Side-chain swaps in a nanobody modelled against a Pseudomonas DUF2591 protein

The starting design is a 112-residue nanobody (VHH) that sits against a DUF2591 domain-containing protein from Pseudomonas, using all three CDR loops and part of its framework. The structures and binding effects described here, however plausible, are computed predictions and have not been measured.

Target sequence: MIELETAALEGEPLGWAVGIALGLHLEVAPPEYGNCWRTFARYRYIATERIARYNPHEDWALGGPVSEMLELSTGPAEWDRDGKCVLRRAQAKGTDVCFEHASQLVASMRAVVYARLGRTVLVPKELC

Starting design: EVQLVESGGGLVQAGGSLRLSCVASGIDVDSFLMAWYRQPPGNERDWVATILREDIGYADSVKGRFTVSRDNAKNTLYLQMNSLEPEDTATYYCWDYLDRIWGQGTLVTVSS

The two are predicted to dock like this:
């Protein structure tokens, strides 16, 4: 486990941190067939357990519902000379920090982590 | 085989109430995160409400009017809709977060 700043989180470390912030039971799986170490969620399914890929930082179906539940303030933050949006922002209701990234999901998931876990978070070293 | 089946939709006058049901099979309704979405005619799906363990979140447009609840004995998620408005007209969907499973939807039409 290593300590990372929430504002610097991206990729698998960010996905892990979101899962921890939500209280999921998480696992990391070793690399196979071109995949790096990846985060999975373990959960109960009637009489058995299930495991699912947990990548809310890049999967809208995972990041979107959480963003809505936490009522994130989101949107474009910066445009280039041609009028193309190059940065997006996110801030969780009741917090004092706005996060920015080229990806709306990354900015939003950083805001979720900050709201629940604060400025720093512990992440498995394997994900980094 | 995870399956979610919504029911309880119909035609109701403005100010009326409806109770939607989402019967789950293959999963427990007290799973990590379940949600209600709605799709108004000709529009994209909008978030309505989420239940995450004991935490419940509602879209601003439905706060105070809609209530989510569970009945674990019947493995059913409910959406109680009160003080319905024409803007609530939509197909309502139940959704399971980790399995990424949608129901077939149930149509609610609110007349003025």
């Amino acid at each position: 486990m290593i300590e990372l700043e929430t504002a610097a989180l991206e990729g698998e470390p960010l996905g892990w941190a979101v899962g921890i912030a939500l209280g999921l039971h998480l696992e990391v799986a070793p690399p196979e067939y071109g995949n790096c170490w990846r985060t999975f969620a373990r959960y109960r399914y009637i009489a058995t357990e299930r495991i699912a890929r947990y990548n809310p930082h890049e999967d809208w179906a995972l990041g979107g519902p959480v963003s809505e539940m936490l009522e994130l303030s989101t949107g474009p933050a910066e445009w280039d000379r041609d009028g193309k949006c190059v940065l997006r922002r996110a801030q969780a209701k009741g917090t004092d920090v706005c996060f920015e990234h080229a990806s709306q999901l990354v900015a939003s998931m950083r805001a979720v982590v900050y709201a629940r876990l604060g400025r720093t978070v512990l992440v498995p070293k394997e994900l980094c | 085989e995870v399956q979610l089946v919504e029911s309880g939709g119909g035609l109701v006058q403005a100010g009326g109430s409806l109770r939607l049901s989402c019967v789950a099979s293959g999963i427990d309704v007290d799973s990590f995160l379940m949600a209600w979405y709605r799709q108004p005619p000709g529009n994209e799906r909008d978030w309505v409400a989420t239940i995450l363990r004991e935490d419940i979140g509602y879209a601003d447009s439905v706060k105070g009017r809609f209530t989510v609840s569970r009945d674990n004995a019947k493995n059913t998620l409910y959406l109680q809709m009160n003080s319905l408005e024409p803007e609530d007209t939509a197909t309502y969907y139940c959704w399971d977060y980790l399995d990424r499973i949608w129901g077939q939807g149930t149509l609610v039409t609110v007349s003025s």

Numbering is sequential along each chain and follows no antibody scheme. In the binder's CDR3, Tyr97 lies against target Tyr54, Leu62, Pro65 and Val66, hydrogen bonding to Tyr54 and the Leu62 backbone. Binder Leu98 meets target Tyr43 and Tyr54, while binder Asp99 and Arg100 form salt bridges with target Arg50 and Asp59, respectively. CDR1 reaches the target loop carrying Tyr45 and Ile46. CDR2 and the nearby framework cover the target helix around Glu68 and Met69.

Trial 1 combines D55Y and Y97P, and ranks worse than the starting design. Binder Asp55 only grazes target Met69 and Arg116, whereas Tyr97 is closely engaged. The variant cannot be placed reliably, so its contacts are unknown. Proline removes the aromatic ring and constrains the backbone, a plausible cost, but the two swaps are not separated.

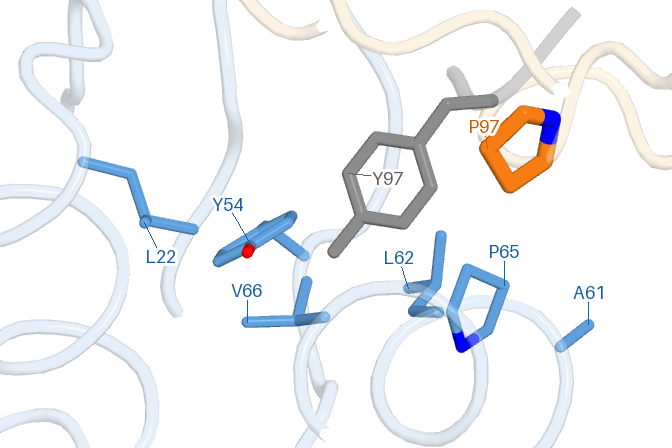
Y97P beside target Tyr54, Leu62, Pro65 and Val66, with the old side chain gray, the new one orange and target residues blue. These views use one predicted model apiece and draw its polar contacts as dashes; the text goes by what most predictions agree on, which may be fewer bonds.

Trial 2 makes Y97W alone and scores below the starting design. No dependable binding position emerges. Tryptophan is aromatic, but it is bulkier and lacks the hydroxyl, so it may fit poorly where tyrosine links target Tyr54 to the Leu62 backbone.

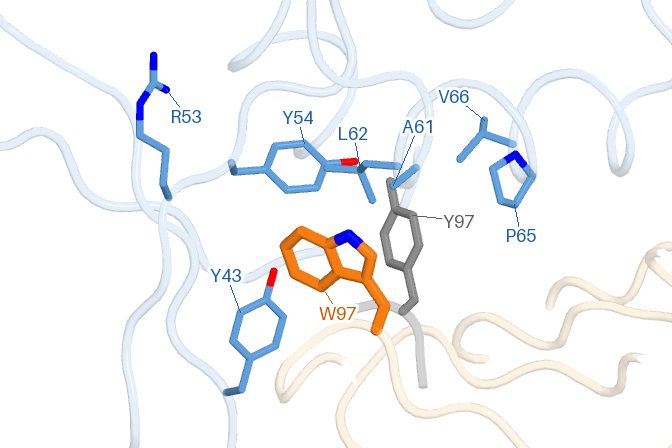
Y97W among target Tyr43, Tyr54, Leu62 and Pro65.

With I27S and L52F, trial 3 comes out behind the starting design in the prediction. Before the swaps, binder Ile27 rests on target Tyr45 and binder Leu52 on target Met69. Serine offers less hydrophobic surface and phenylalanine needs more room, but the new arrangement is too uncertain to implicate either.

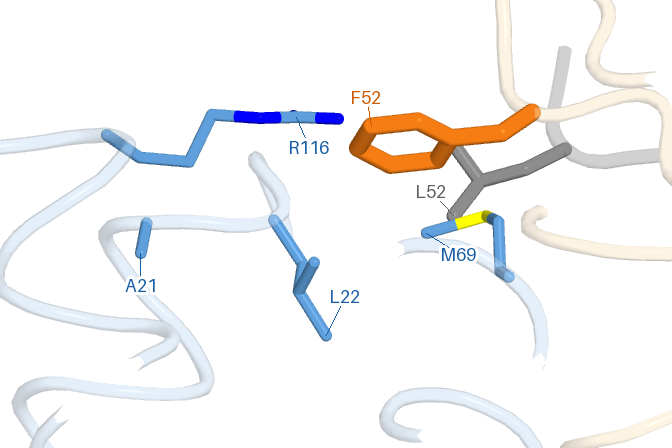
L52F near target Leu22, Met69 and Arg116.

Trial 4 pairs T50I and R53Q in CDR2 and ranks about level with the starting design, which is retained. Binder Ile50 keeps threonine's contact with target Met69 and adds Pro65, and binder Trp47 gains a hydrogen bond to target Glu68. Binder Gln53, however, gives up arginine's bond to the target Gly23 backbone and only brushes Leu22. The gains and losses may cancel.

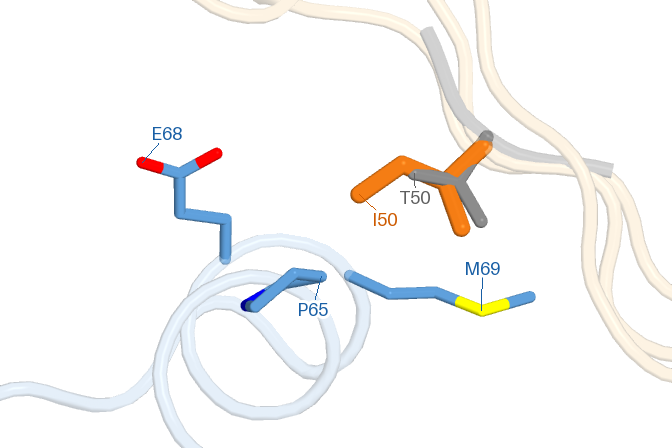
T50I beside target Pro65, Glu68 and Met69.

Trial 5, with D28T and L98M, leaves the modelled interaction essentially unchanged, and neither swap is kept. Binder Thr28 makes less contact with target Ile46 than aspartate does. Binder Met98 stays on target Tyr43 but trades Tyr54 for Leu24, apparently exchanging one hydrophobic contact for another.

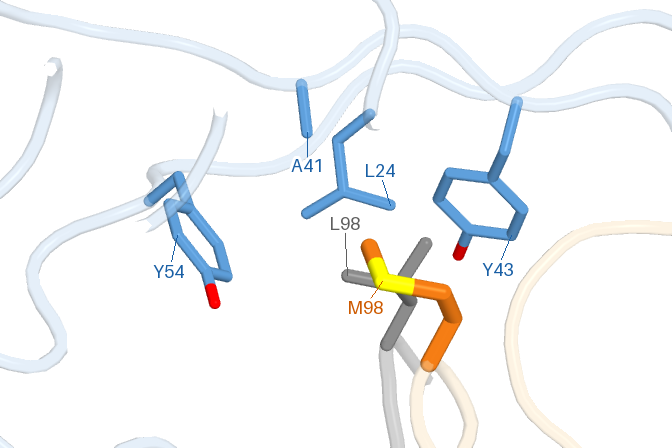
L98M among target Leu24, Ala41, Tyr43 and Tyr54.

Trial 6 makes L98I, which ranks better than the starting design and becomes the best design so far. Like leucine, isoleucine lies against target Tyr43 and Tyr54. Elsewhere, binder Arg100 gains a hydrogen bond to the backbone of target Arg53, while the binder's own Arg53 loses its packing against target Gly23. The different branching may adjust CDR3, but the contacts at position 98 do not explain the gain.

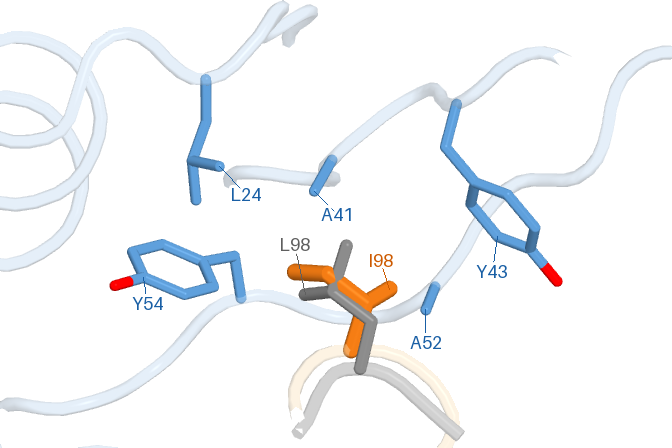
L98I near target Leu24, Tyr43 and Tyr54.

In trial 7, G26Y, D28R, T50G and I98F arrive together, and the modelled interaction gets much stronger. Binder Tyr26 forms a backbone-to-backbone hydrogen bond with target Ile46, and binder Arg28 leans on the same residue, where both predecessors make only glancing contact. Binder Phe98 retains target Tyr43 and Tyr54 and extends to Leu24 and Ala41, suggesting that its ring fills this hydrophobic patch more fully.

Binder Gly50 nearly loses contact with target Met69, but binder Leu33 now settles on target Pro65 and Met69, perhaps because removing threonine lets the helix approach. No single swap can be credited, and all four pass into the best design so far.

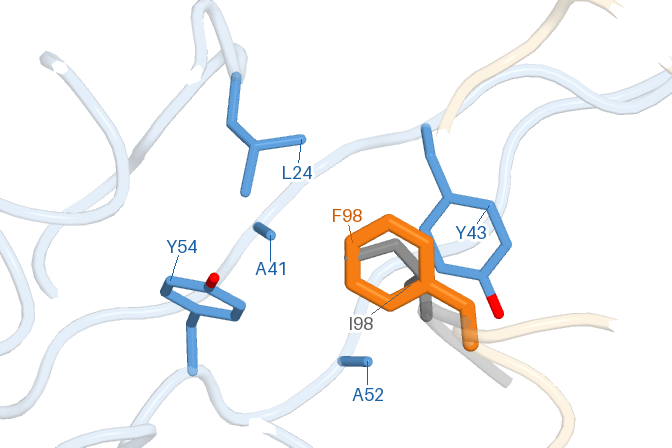
I98F among target Leu24, Ala41, Tyr43 and Tyr54.

Trial 8 introduces D55E and Y97N and scores far below the trial 7 design. Binder Glu55 preserves the salt bridge to target Arg116 and adds packing there and on Met69. Binder Asn97 touches target Pro65 and bonds to the Ala61 backbone, but loses Tyr54, Leu62 and Val66. The missing ring is the likelier cause, although the swaps are tested together.

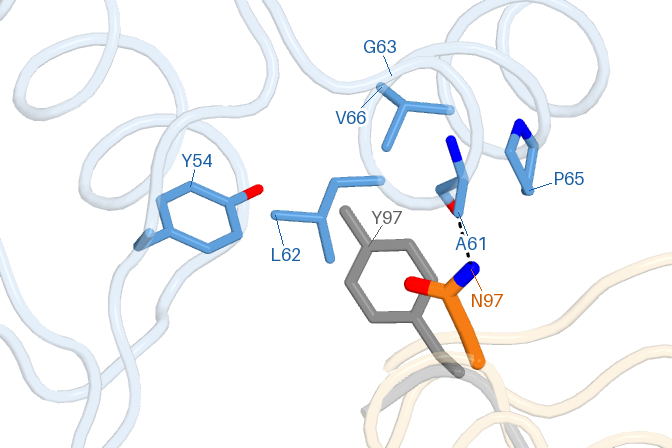
Y97N beside target Tyr54, Ala61, Leu62 and Pro65.

Trial 9 applies R28D, L33F, G50T and Y97E, and ranks far worse than the best design so far. The replaced residues contact target Ile46, Tyr54 and the helix from Leu62 to Met69, and the variant finds no reliable placement. A glutamate charge in the largely hydrophobic site of binder Tyr97 could be costly, but any of the swaps may contribute.

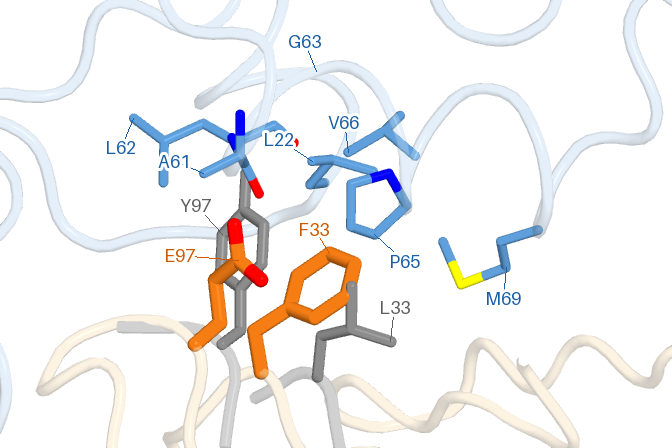
Y97E and L33F near target Leu62, Pro65, Val66 and Met69.

With G57S and Y97L in trial 10, the modelled interaction gets much weaker. Binder Ser57 turns a marginal contact with target Met69 into packing and a backbone hydrogen bond. Binder Leu97, though, keeps only target Pro65, and its neighbour Phe98 loses target Ala41 and Tyr54. The CDR3 losses appear to outweigh the CDR2 gain.

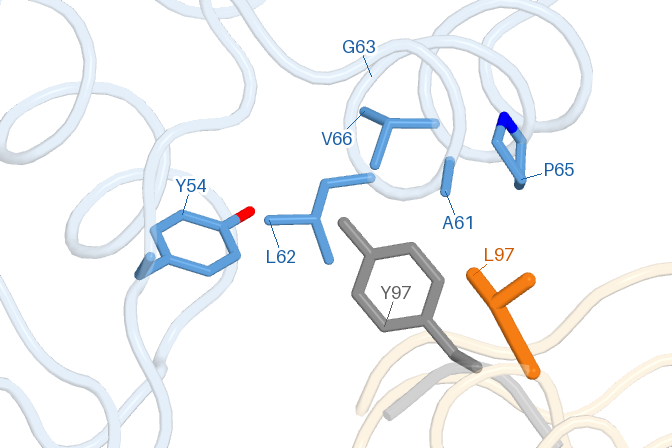
Y97L among target Tyr54, Leu62, Pro65 and Val66.

Trial 11 combines L33Y and D55R and comes out far behind in the prediction. Binder Tyr33 keeps leucine's contacts with target Pro65 and Met69 and adds a bond to the Pro65 backbone. Binder Arg55 reaches target Met69 and Leu70, but replaces the salt bridge to target Arg116 with adjacent positive charges. Binder Arg28 and Asp60 also lie near like charges, target Arg44 and Glu71. Repulsion is a reasonable explanation, though a cost from the new hydroxyl cannot be excluded.

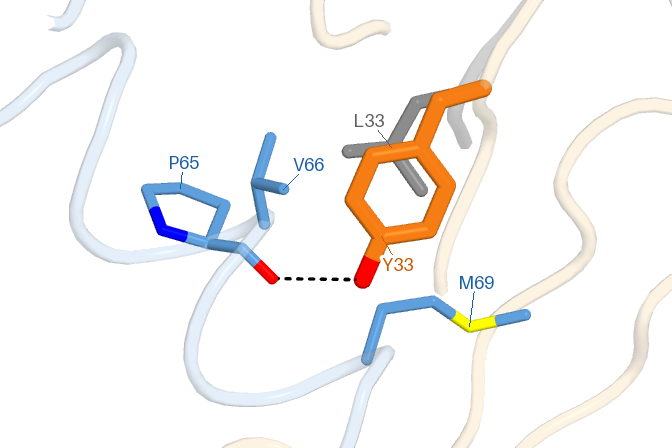
L33Y beside target Pro65, Val66 and Met69.

Trial 12 restores two starting residues through R28D and G50T, and scores far below the best design so far. Binder Asp28 exchanges packing on target Ile46 for a salt bridge with Arg44. Binder Thr50 returns to target Met69, while binder Leu33 loses both Pro65 and Met69. At least one of Arg28 and Gly50 therefore matters in this design, and the contacts fit the idea that a side chain at position 50 holds Leu33 away from the helix.

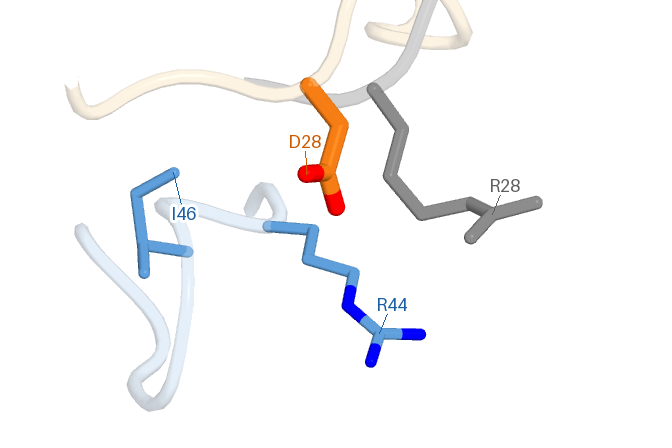
R28D near target Arg44 and Ile46.

Y97F, the only swap in trial 13, ranks far worse. Removing just the hydroxyl eliminates the hydrogen bonds to target Tyr54 and the Leu62 backbone, and the ring retains only Pro65. Binder Phe32 and Phe98 also slip off target Leu24. The hydroxyl seems to seat the ring and, through it, help orient the surrounding interface.

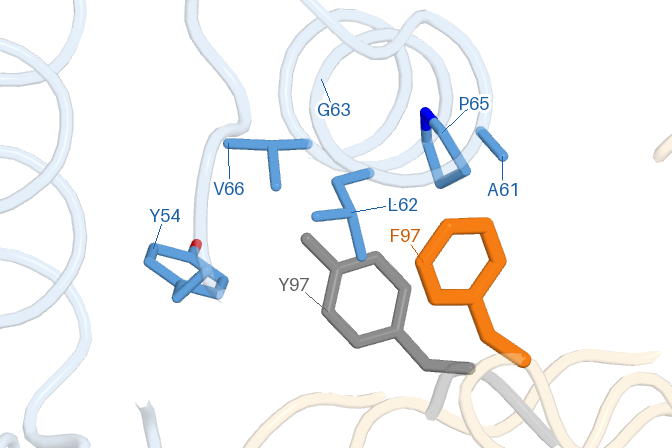
Y97F among target Tyr54, Leu62, Pro65 and Val66.

Trial 14 makes Y97H, and the modelled interaction again gets much weaker. Histidine lies against target Ala61, Leu62 and Pro65 and bonds to the Ala61 backbone, but loses Tyr54 and Val66. Although it is both aromatic and polar, it is probably too short to reproduce tyrosine's hydrogen bonds.

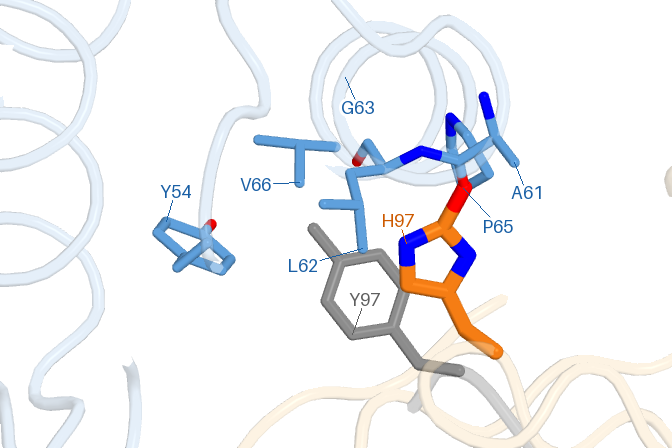
Y97H beside target Tyr54, Ala61, Leu62 and Pro65.

Trial 15 pairs L33F with R53Q and comes out ahead of the trial 7 design in the prediction. Binder Phe33 adds target Val66 to Pro65 and Met69, covering more of the hydrophobic helix face. Binder Gln53 hydrogen bonds to the backbone of target Leu22 and Gly23, which arginine only skims in the preceding design. Binder Tyr37 also bonds to target Glu68, and binder Leu52 reaches target Leu22.

Both swaps are carried forward, with their shares unresolved. Each also appears in an earlier combination that brings no gain, which shows why a combined result is a poor verdict on one swap.

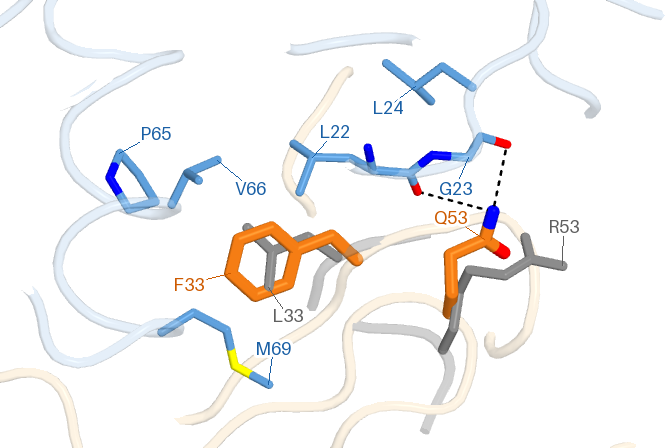
L33F and R53Q near target Leu22, Gly23, Pro65, Val66 and Met69.

Trial 16 makes Y26G, R28D, Y97Q and R100Q, and ranks far worse than the trial 15 design. The swaps replace the CDR1 residues holding target Ile46, the tyrosine bonded to target Tyr54, and the arginine paired with target Asp59. The resulting complex is too uncertain to read, so the loss cannot be apportioned.

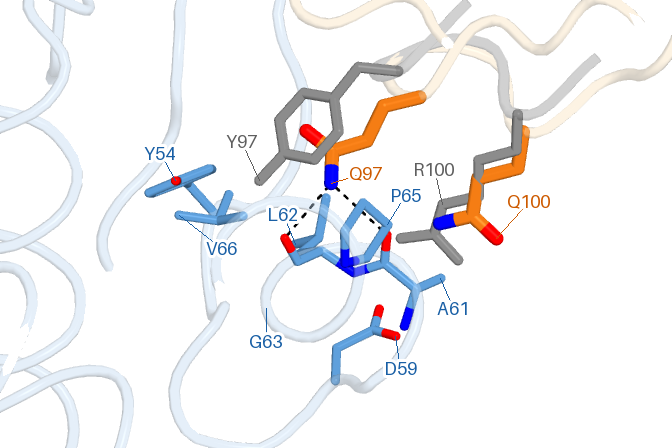
Y97Q and R100Q near target Tyr54, Asp59, Ala61 and Leu62.

In trial 17, Y26L and R28F score far below the best design so far. Both new side chains rest on target Tyr45, giving up the backbone hydrogen bond and packing with Ile46. Binder Gln53 also loses its bond to target Gly23. Hydrophobic contact with Tyr45 apparently does not substitute for a hold on Ile46.

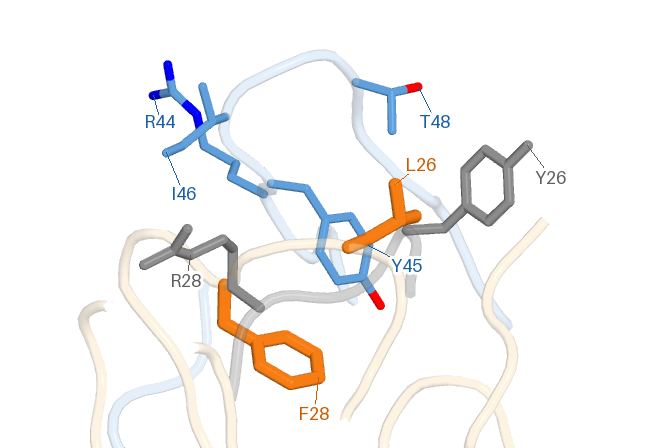
R28F and Y26L beside target Arg44, Tyr45, Ile46 and Thr48.

Trial 18 tests Y97N by itself, and it ranks worse. Asparagine keeps only target Pro65 from tyrosine's contacts. Binder Arg28 gains hydrogen bonds to the backbone of target Tyr45 and Ile46, but binder Phe32 leaves target Leu22 and Leu24, and binder Tyr37 loses its bond to target Glu68. The swap is thus unfavorable even without the D55E of trial 8.

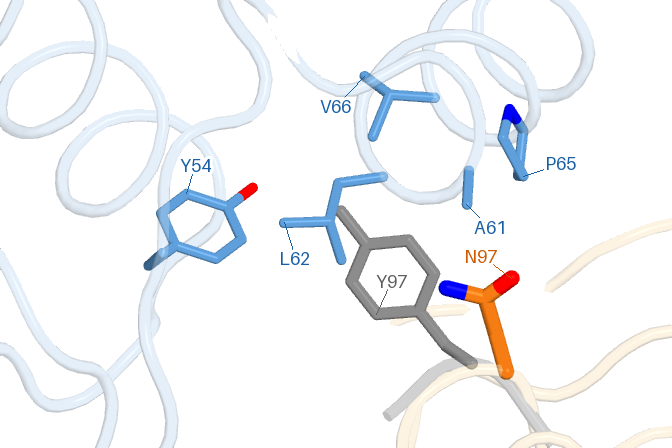
Y97N among target Tyr54, Leu62, Pro65 and Val66.

Trial 19 combines M34L and L52F, scores above the trial 15 design, and is kept. Binder Phe52 retains leucine's contacts with target Leu22 and Met69 and adds Leu24. Binder Phe32 shifts from those two leucines to target Tyr45, binder Trp47 gains target Pro65, and binder Asp55 gains target Met69, although the Tyr37 bond to target Glu68 is lost. Binder position 34 has no steady target contact before or after. The larger ring at 52 is the more direct explanation, but an indirect effect of Leu34 remains possible.

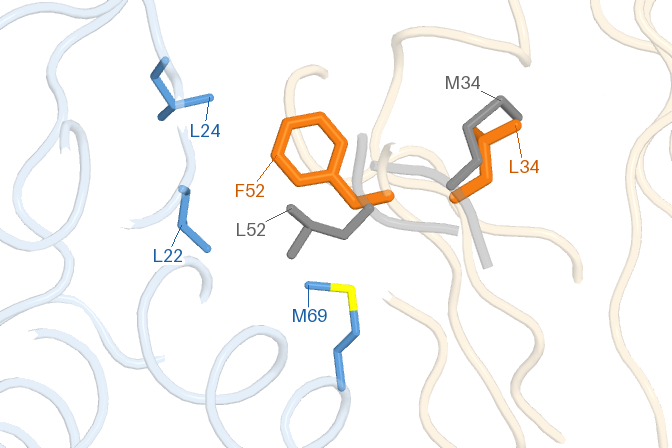
L52F and M34L shown with target Leu22, Leu24 and Met69.

The trial 19 design is the best overall. It ranks far better than the starting design, and its interface is predicted with confidence. Relative to the start, it carries G26Y, D28R, L33F, M34L, T50G, L52F, R53Q and L98F.

Final design: EVQLVESGGGLVQAGGSLRLSCVASYIRVDSFFLAWYRQPPGNERDWVAGIFQEDIGYADSVKGRFTVSRDNAKNTLYLQMNSLEPEDTATYYCWDYFDRIWGQGTLVTVSS

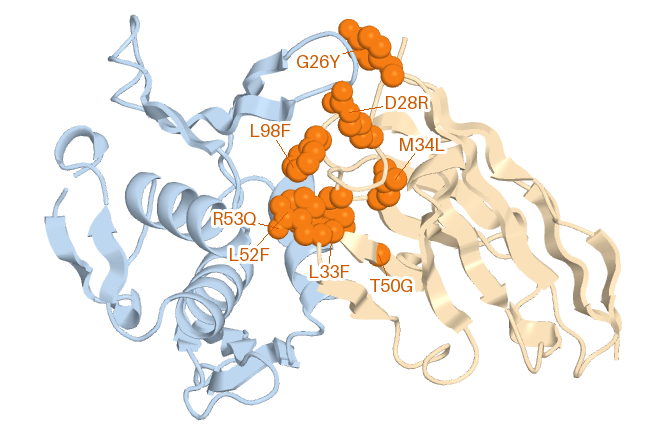
The whole final complex, with the target pale blue, the binder pale orange and side chains that differ from the start as orange spheres.

Against this target, the predictions most clearly favor tyrosine at binder position 97, where it packs against target Leu62, Pro65 and Val66 and hydrogen bonds to Tyr54 and the Leu62 backbone. Tryptophan, phenylalanine, histidine and asparagine each fall behind as single swaps. Around this anchor, the favored designs place phenylalanine on hydrophobic patches: binder 33 on target Pro65, Val66 and Met69, binder 52 on target Leu22, Leu24 and Met69, and binder 98 on target Leu24 and Tyr43. They also leave room with glycine at binder 50 and hold the target's Ile46 loop through binder Tyr26 and Arg28. These further preferences come from combined swaps and are less certain individually.

Complementary charges complete the modelled interface, with binder Asp55, Lys63, Asp99 and Arg100 facing target Arg116, Glu71, Arg50 and Asp59, respectively. The predictions disfavor every tested design that replaces Tyr97. They also disfavor the combinations that put a positive charge beside target Arg116, restore binder Asp28 and Thr50 together, or trade the hold on target Ile46 for hydrophobic contact with Tyr45 alone.